# Reading a minibinder's interface with archease

Our target was a bacterial archease, or possibly one domain of it. The binding site combined an exposed strand, a loop rich in aromatic residues and an acidic patch at the start of a helix.

Here is the target: MKFELVEHTADIGLIAYGKTVEELFENASEGLFSILTDITKVRPLDEYKLAVSGEDLEDLFIRWLNELIYFWEVKRVLASRFSVNIDNNSLEGLIYGESFDHNRHTIEHGVKAVTYYDFRIEYDKLNEIWKAKVIIDV

And here is the starting minibinder: GLKYLIKVKKARDGKYLMKVYDPEGSLILIKYLDTDILSEALRKVKEYAKEEGIEYDYVVLPR

Every structure and binding outcome you will meet came from a model, and none was measured.

At the outset, the binder's third strand paired with the target's backbone at Phe119, Ile121 and Tyr123. Around that pairing, basic binder residues faced the target's Asp56, Glu58 and Asp59, while an acidic binder loop met the target's Lys125. Each mutant was made from the best design so far, which we will call the template, and compared with it.

## Lysine 9 to tyrosine

Changing lysine 9 to tyrosine was predicted to weaken binding greatly. From the binder's first strand, Lys9 had formed salt bridges with the target's Asp56 and Glu58. Tyrosine offered only a hydrogen bond to Glu58, and the binder's Asp13 and Lys19 lost packing contacts too. A neutral ring was apparently a poor substitute for positive charge here, and lysine stayed.

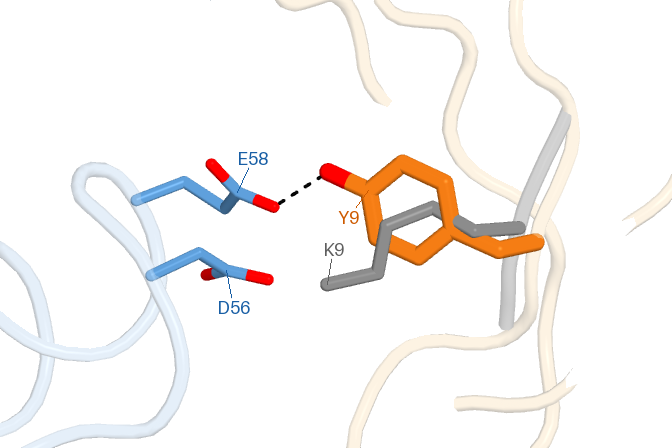
Lysine 9 to tyrosine, with the old side chain in gray, the new one in orange and the target's Asp56 and Glu58 in blue. Each close-up shows one of several predicted models, with close polar atoms joined by dashes; a bond that most other predictions lack is treated as absent in the text.

## Aspartate 22 to serine and arginine 63 to asparagine

The mutant combining aspartate 22 to serine with arginine 63 to asparagine ranked lower and was dropped. Serine lost the loop's Asp22 salt bridge to the target's Lys125, and the binder's Glu24, Ser26 and Ile28 let go of that lysine as well. The binder's terminal Arg63 had only grazed the target's Glu55, so the loop seemed the likelier cause, although neither replacement was isolated.

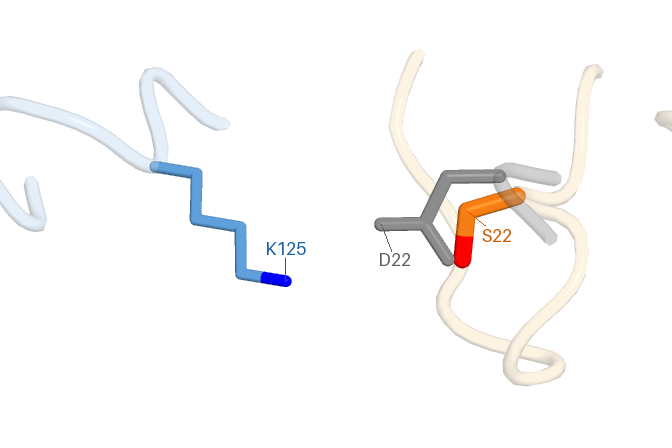
Aspartate 22 to serine, beside the target's Lys125.

## Tyrosine 32 to valine

Taking tyrosine 32 to valine made the design less likely to bind, by the model, so the template stood. On the third strand, Tyr32 had rested against the target's Tyr116, Tyr117 and Phe119. Valine kept the backbone hydrogen bond to Phe119 but no longer reached Tyr117, and the binder's Leu17 lost touch with Phe119. The short side chain seemingly offered nothing in return.

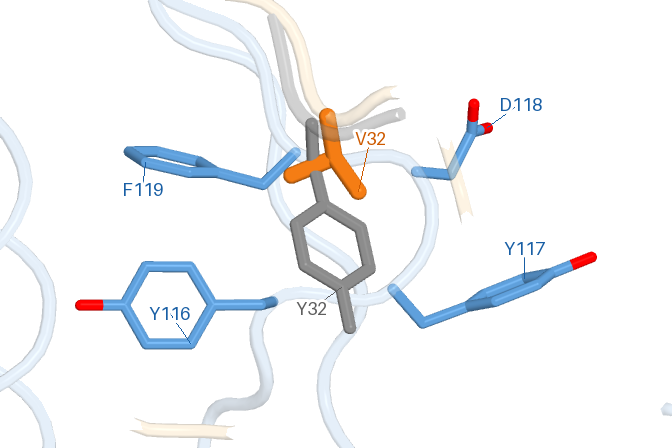
Tyrosine 32 to valine, with the target's Tyr116, Tyr117, Asp118 and Phe119.

## Arginine 12 to glutamate and aspartate 22 to glutamate

Together, arginine 12 to glutamate and aspartate 22 to glutamate underperformed badly in silico, and neither was kept. In its loop, Arg12 had bridged to the target's Asp59 while lying against the target's Arg63. Glutamate reversed this, pairing with that arginine but bringing negative charge near Asp59. Binder Glu22 still paired with target Lys125, although binder Ser26 and Ile28 lost contact with it. Either disturbance could have contributed.

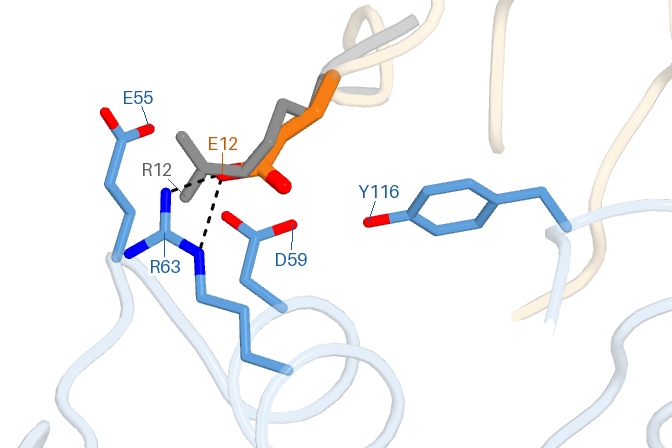
Arginine 12 to glutamate, among the target's Glu55, Asp59, Arg63 and Tyr116.

## Isoleucine 28 to leucine

Switching isoleucine 28 to leucine left predicted binding about the same. Either residue on the third strand made a backbone hydrogen bond with the target's Tyr123 and leaned against its Lys125. The branching of the side chain apparently mattered little, and the template kept isoleucine.

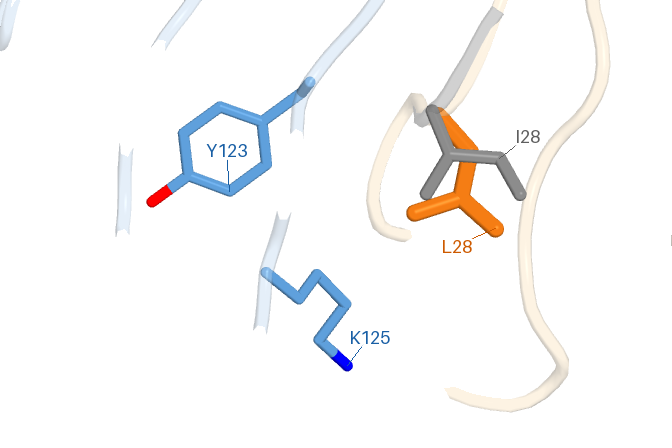
Isoleucine 28 to leucine, alongside the target's Tyr123 and Lys125.

## Aspartate 22 to asparagine

The single replacement of aspartate 22 to asparagine ranked far lower and was discarded. Notice that asparagine has nearly the shape of aspartate, without the charge. The salt bridge to the target's Lys125 vanished, along with that lysine's contacts to binder Glu24 and Ser26. We can infer that the negative charge helped hold this whole loop against the target.

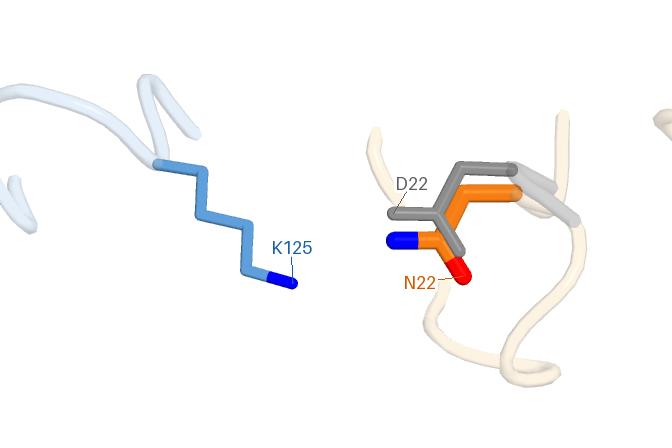
Aspartate 22 to asparagine, near the target's Lys125.

## Serine 26 to isoleucine

Changing serine 26 to isoleucine was predicted to strengthen binding, and this mutant became the template. The small, polar loop residue had touched only the target's Lys125. Isoleucine preserved that contact and also reached the target's Tyr123, probably burying more nonpolar surface between the aromatic ring and the lysine's hydrocarbon stem.

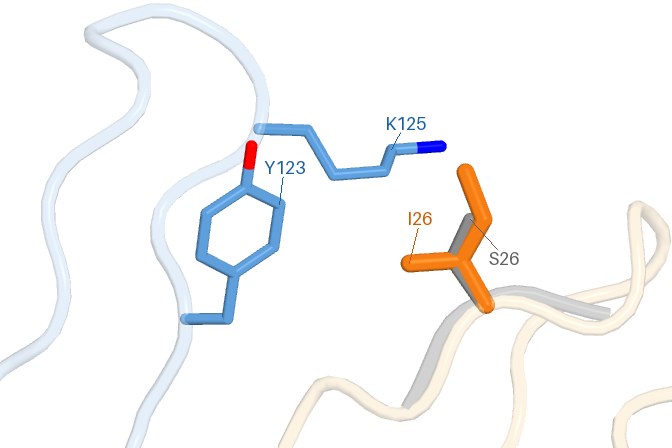
Serine 26 to isoleucine, with the target's Tyr123 and Lys125.

## Leucine 29 to phenylalanine

With leucine 29 to phenylalanine, the design was far less likely to bind, by the model. Leu29, in the pairing strand, had lain against the target's Arg120. The mutant could not be placed reliably on the target, leaving us no new contacts to inspect. Perhaps the rigid ring fitted poorly, but that was only a guess. Leucine remained.

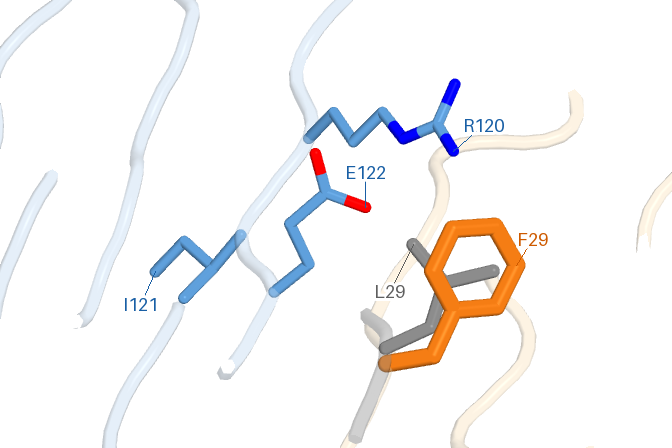
Leucine 29 to phenylalanine, with the target's Arg120, Ile121 and Glu122.

## Serine 39 to glutamate and arginine 63 to glutamine

Serine 39 to glutamate, paired with arginine 63 to glutamine, outperformed the template in silico, and both were carried forward. Neither the binder's helix position nor its terminal one held a lasting target contact before or after, so the contacts did not explain the gain. The binder became more negative overall, but we could not credit either replacement alone.

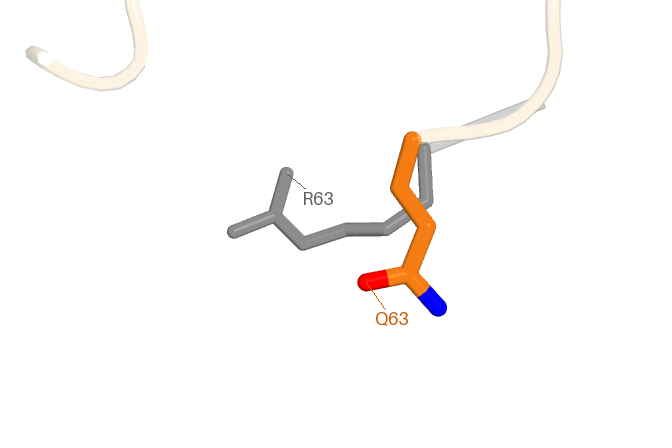
Binder arginine 63 to glutamine, with no target residue near enough to draw.

## Arginine 43 to lysine

The arginine 43 to lysine mutant ranked about level with the template and was not adopted. This replacement conserved a positive charge on the binder's helix, where neither side chain engaged the target in any sustained way.

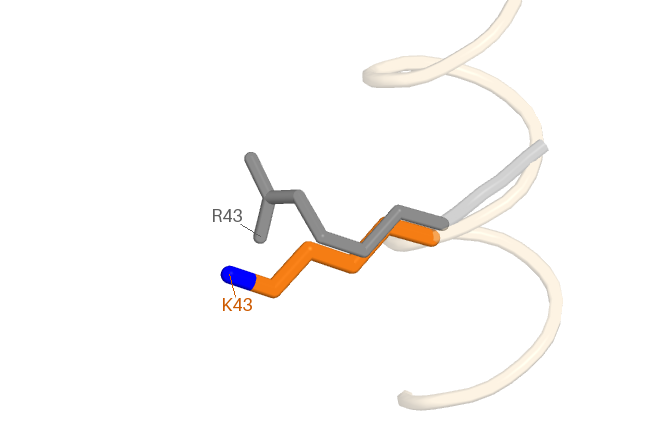
Arginine 43 to lysine, with no target residue within drawing range.

## Alanine 11 to arginine

Converting alanine 11 to arginine was predicted to weaken binding sharply, so alanine stayed. On the first strand, Ala11 had nestled against the target's Tyr116. Arginine kept that contact and even added a hydrogen bond, but look at its binder neighbours. Lys9 traded target Glu58 for Glu55, Arg12 stopped packing against target Arg63, and Asp13 left Tyr116. The extra bulk probably displaced them.

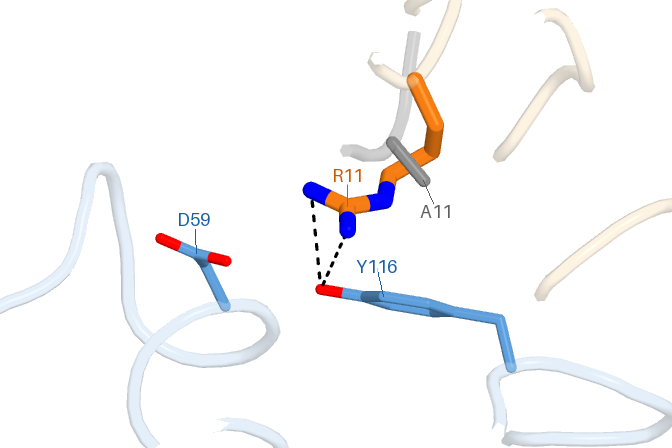
Alanine 11 to arginine, near the target's Asp59 and Tyr116.

## Tyrosine 32 to glutamine

Tyrosine 32 to glutamine left the design about as likely to bind, by the model. Like valine, glutamine lost the target's Tyr117 while retaining Tyr116 and Phe119. Unlike valine, it hydrogen-bonded to the backbone of Tyr116, and the binder's Leu17 shifted from Phe119 onto that tyrosine. These additions may have compensated for the missing ring. The template kept Tyr32.

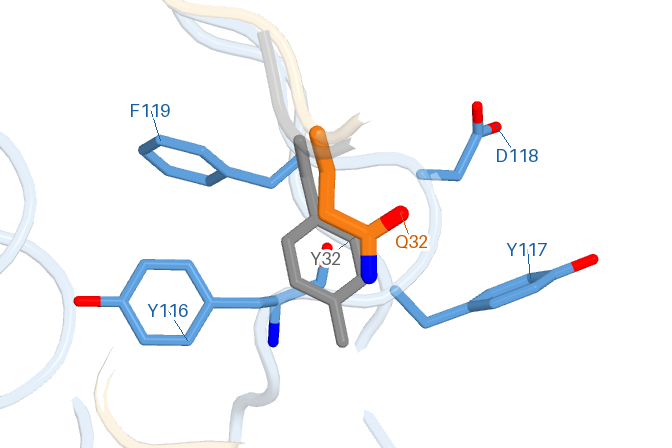
Tyrosine 32 to glutamine, beside the target's Tyr116, Tyr117, Asp118 and Phe119.

## Lysine 31 to glutamate

The charge reversal of lysine 31 to glutamate ranked higher and gave us a new template. On the third strand, Lys31 had held a positive charge close to the target's Arg120. Glutamate formed a salt bridge with that arginine instead. The simplest reading was that a repulsion had become an attraction, right beside the paired backbones.

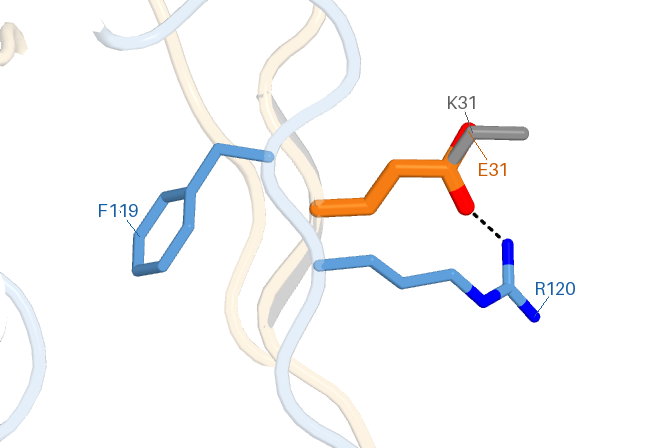
Lysine 31 to glutamate, with the target's Phe119 and Arg120.

## Glutamate 31 to lysine and aspartate 34 to leucine

A mutant carrying glutamate 31 to lysine and aspartate 34 to leucine underperformed by a wide margin in silico and was set aside. Lysine again faced the target's Arg120 with like charge, and the binder's Leu29 moved from that arginine to target Glu122. In the following loop, Leu34 settled against target Tyr117, which aspartate had merely brushed. That packing did not rescue the lost salt bridge, and leucine may have carried its own cost.

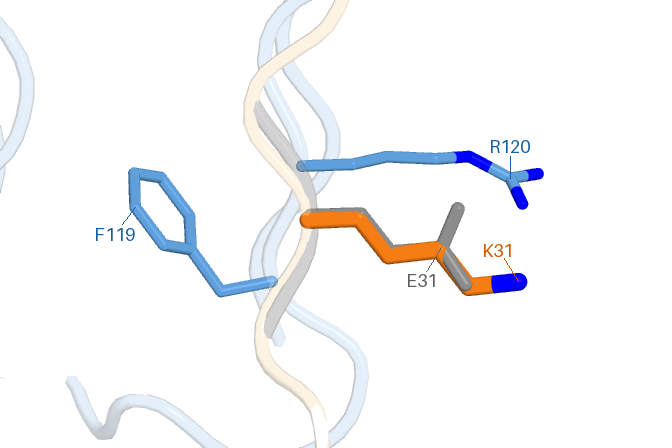
Glutamate 31 to lysine, with the target's Phe119 and Arg120.

## Alanine 11 to leucine and leucine 27 to valine

Combining alanine 11 to leucine with leucine 27 to valine was predicted to weaken binding, and the template was unchanged. Leu11 still met the target's Tyr116, but binder Arg12 and Asp13 lost packing contacts, echoing the Arg11 mutant. In its loop, Val27 skimmed the target's Tyr123 and Trp130 and gave up a faint contact with its Leu57. Crowding at position 11 was plausible, though the pair left it unproven.

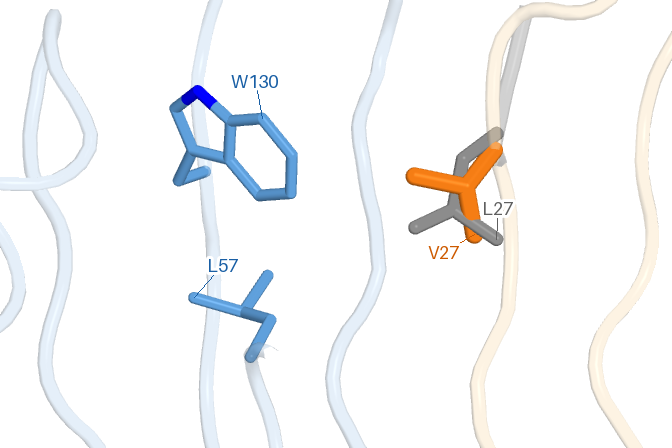
Leucine 27 to valine, near the target's Leu57 and Trp130.

## Isoleucine 30 to tyrosine

By the model, isoleucine 30 to tyrosine made the design much less likely to bind. From the middle of the pairing strand, Ile30 had fitted against the target's Glu58 and Ile121. Tyrosine additionally reached target Leu57 and hydrogen-bonded to Asp56, yet binder Arg12 and Lys19 lost packing against the acidic patch. The larger ring may have crowded that region despite its added contacts, and isoleucine was retained.

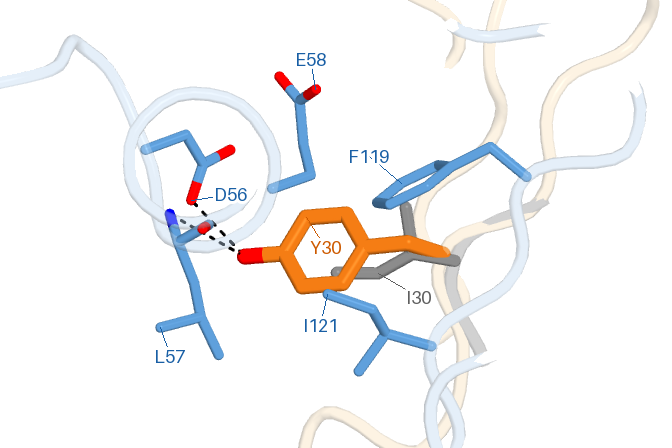
Isoleucine 30 to tyrosine, among the target's Asp56, Leu57, Glu58, Phe119 and Ile121.

## Lysine 19 to histidine

The lysine 19 to histidine mutant ranked lower and went no further. Reaching from the second strand, Lys19 had lain along the target's Glu58 and formed a salt bridge with it. Histidine, shorter and mostly neutral, made only glancing contact with target Asp56 and Glu58. A new bridge from binder Lys9 to target Glu55 apparently did not cover the loss.

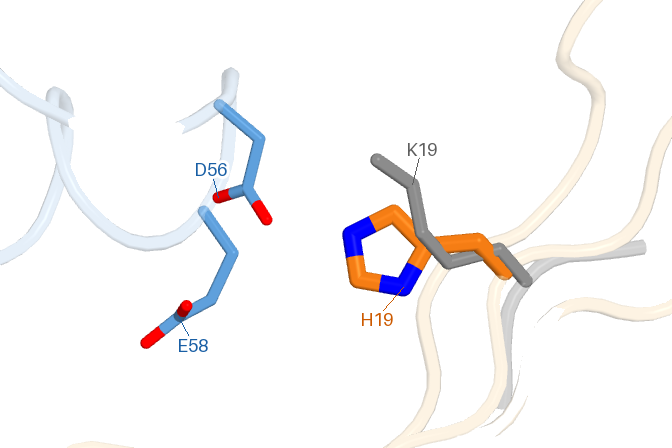
Lysine 19 to histidine, facing the target's Asp56 and Glu58.

## Lysine 9 to tyrosine on the updated template

Tried on this later template, lysine 9 to tyrosine again underperformed heavily in silico and was rejected. Salt bridges to the target's Asp56 and Glu58 once more gave way to a hydrogen bond with Glu58, and binder Asp13 and Lys19 lost packing. The replacements adopted elsewhere seemingly had not eased the need for this lysine.

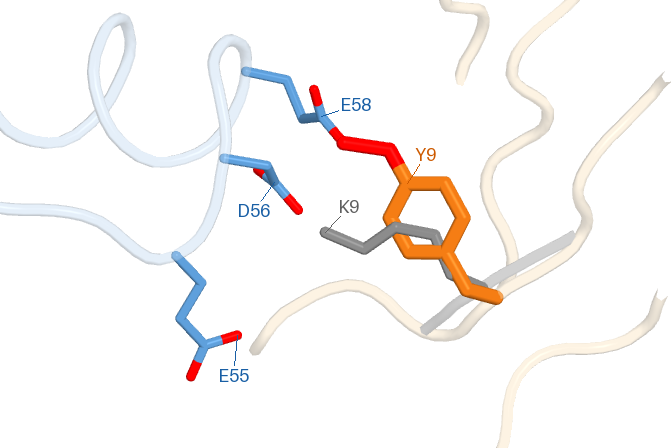
Lysine 9 to tyrosine, with the target's Glu55, Asp56 and Glu58.

## Aspartate 13 to valine and isoleucine 30 to valine

Aspartate 13 to valine together with isoleucine 30 to valine ranked far lower, and neither entered the template. In the loop, Val13 touched the target's Tyr116 as aspartate had. Val30 kept its backbone hydrogen bond to target Ile121 and its contact with Glu58, but lost side-chain packing against Ile121. A gap there could have been costly, as could altering the loop's charge and shape; this mutant did not separate them.

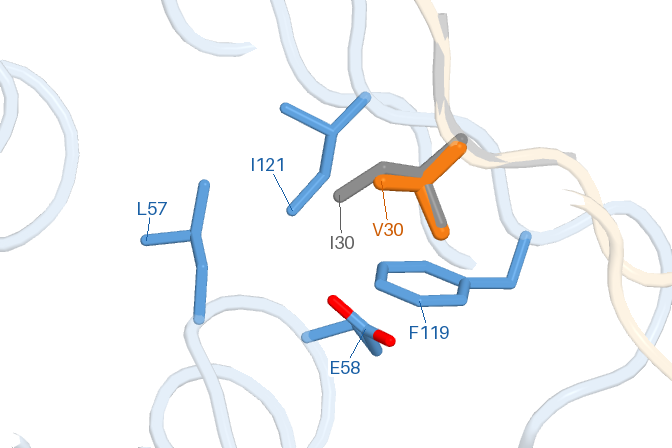
Isoleucine 30 to valine, with the target's Leu57, Glu58, Phe119 and Ile121.

## The resulting design

This was the best design overall: GLKYLIKVKKARDGKYLMKVYDPEGILILIEYLDTDILEEALRKVKEYAKEEGIEYDYVVLPQ

It carried serine 26 to isoleucine, lysine 31 to glutamate, serine 39 to glutamate and arginine 63 to glutamine. It ranked far higher than the starting design, and its interface was predicted with confidence.

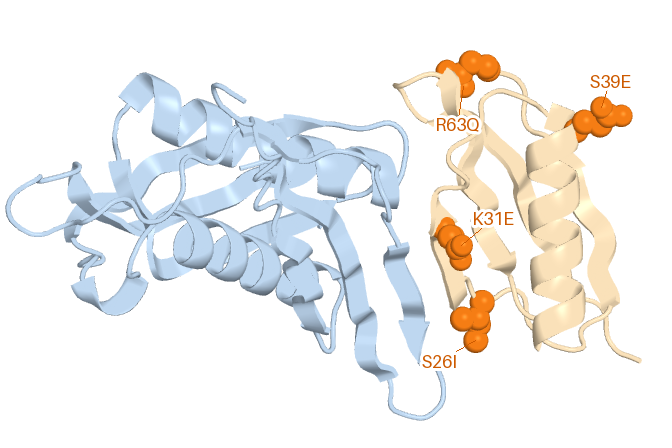
The whole final complex, with the target in pale blue, the binder in pale orange and side chains that differ from the start as orange spheres.

## What this target asked of a binder

So what did the predictions favor? At the centre was a binder strand paired to the target through the backbones of positions 28, 30 and 32. Position 28 accepted isoleucine or leucine, while Leu29 and Ile30 fared best among the residues tried. At position 32, tyrosine or a hydrogen-bonding glutamine suited the target's aromatic loop better than valine.

Around that strand, the predictions favored matching charges locally: binder Lys9, Lys19 and probably Arg12 toward the acidic patch, Glu31 opposite target Arg120, and Asp22 opposite target Lys125. They also preferred a hydrophobic Ile26 against target Tyr123 and a small Ala11 beside target Tyr116. Binder Glu39 and Gln63 helped as a pair, for reasons the contacts did not reveal.

The predictions argued against neutralizing the charged anchors, putting aromatic rings at positions 29 or 30, and enlarging position 11. In these models, a bulky side chain could win a new contact and still leave the design worse off, apparently because its neighbours lost theirs.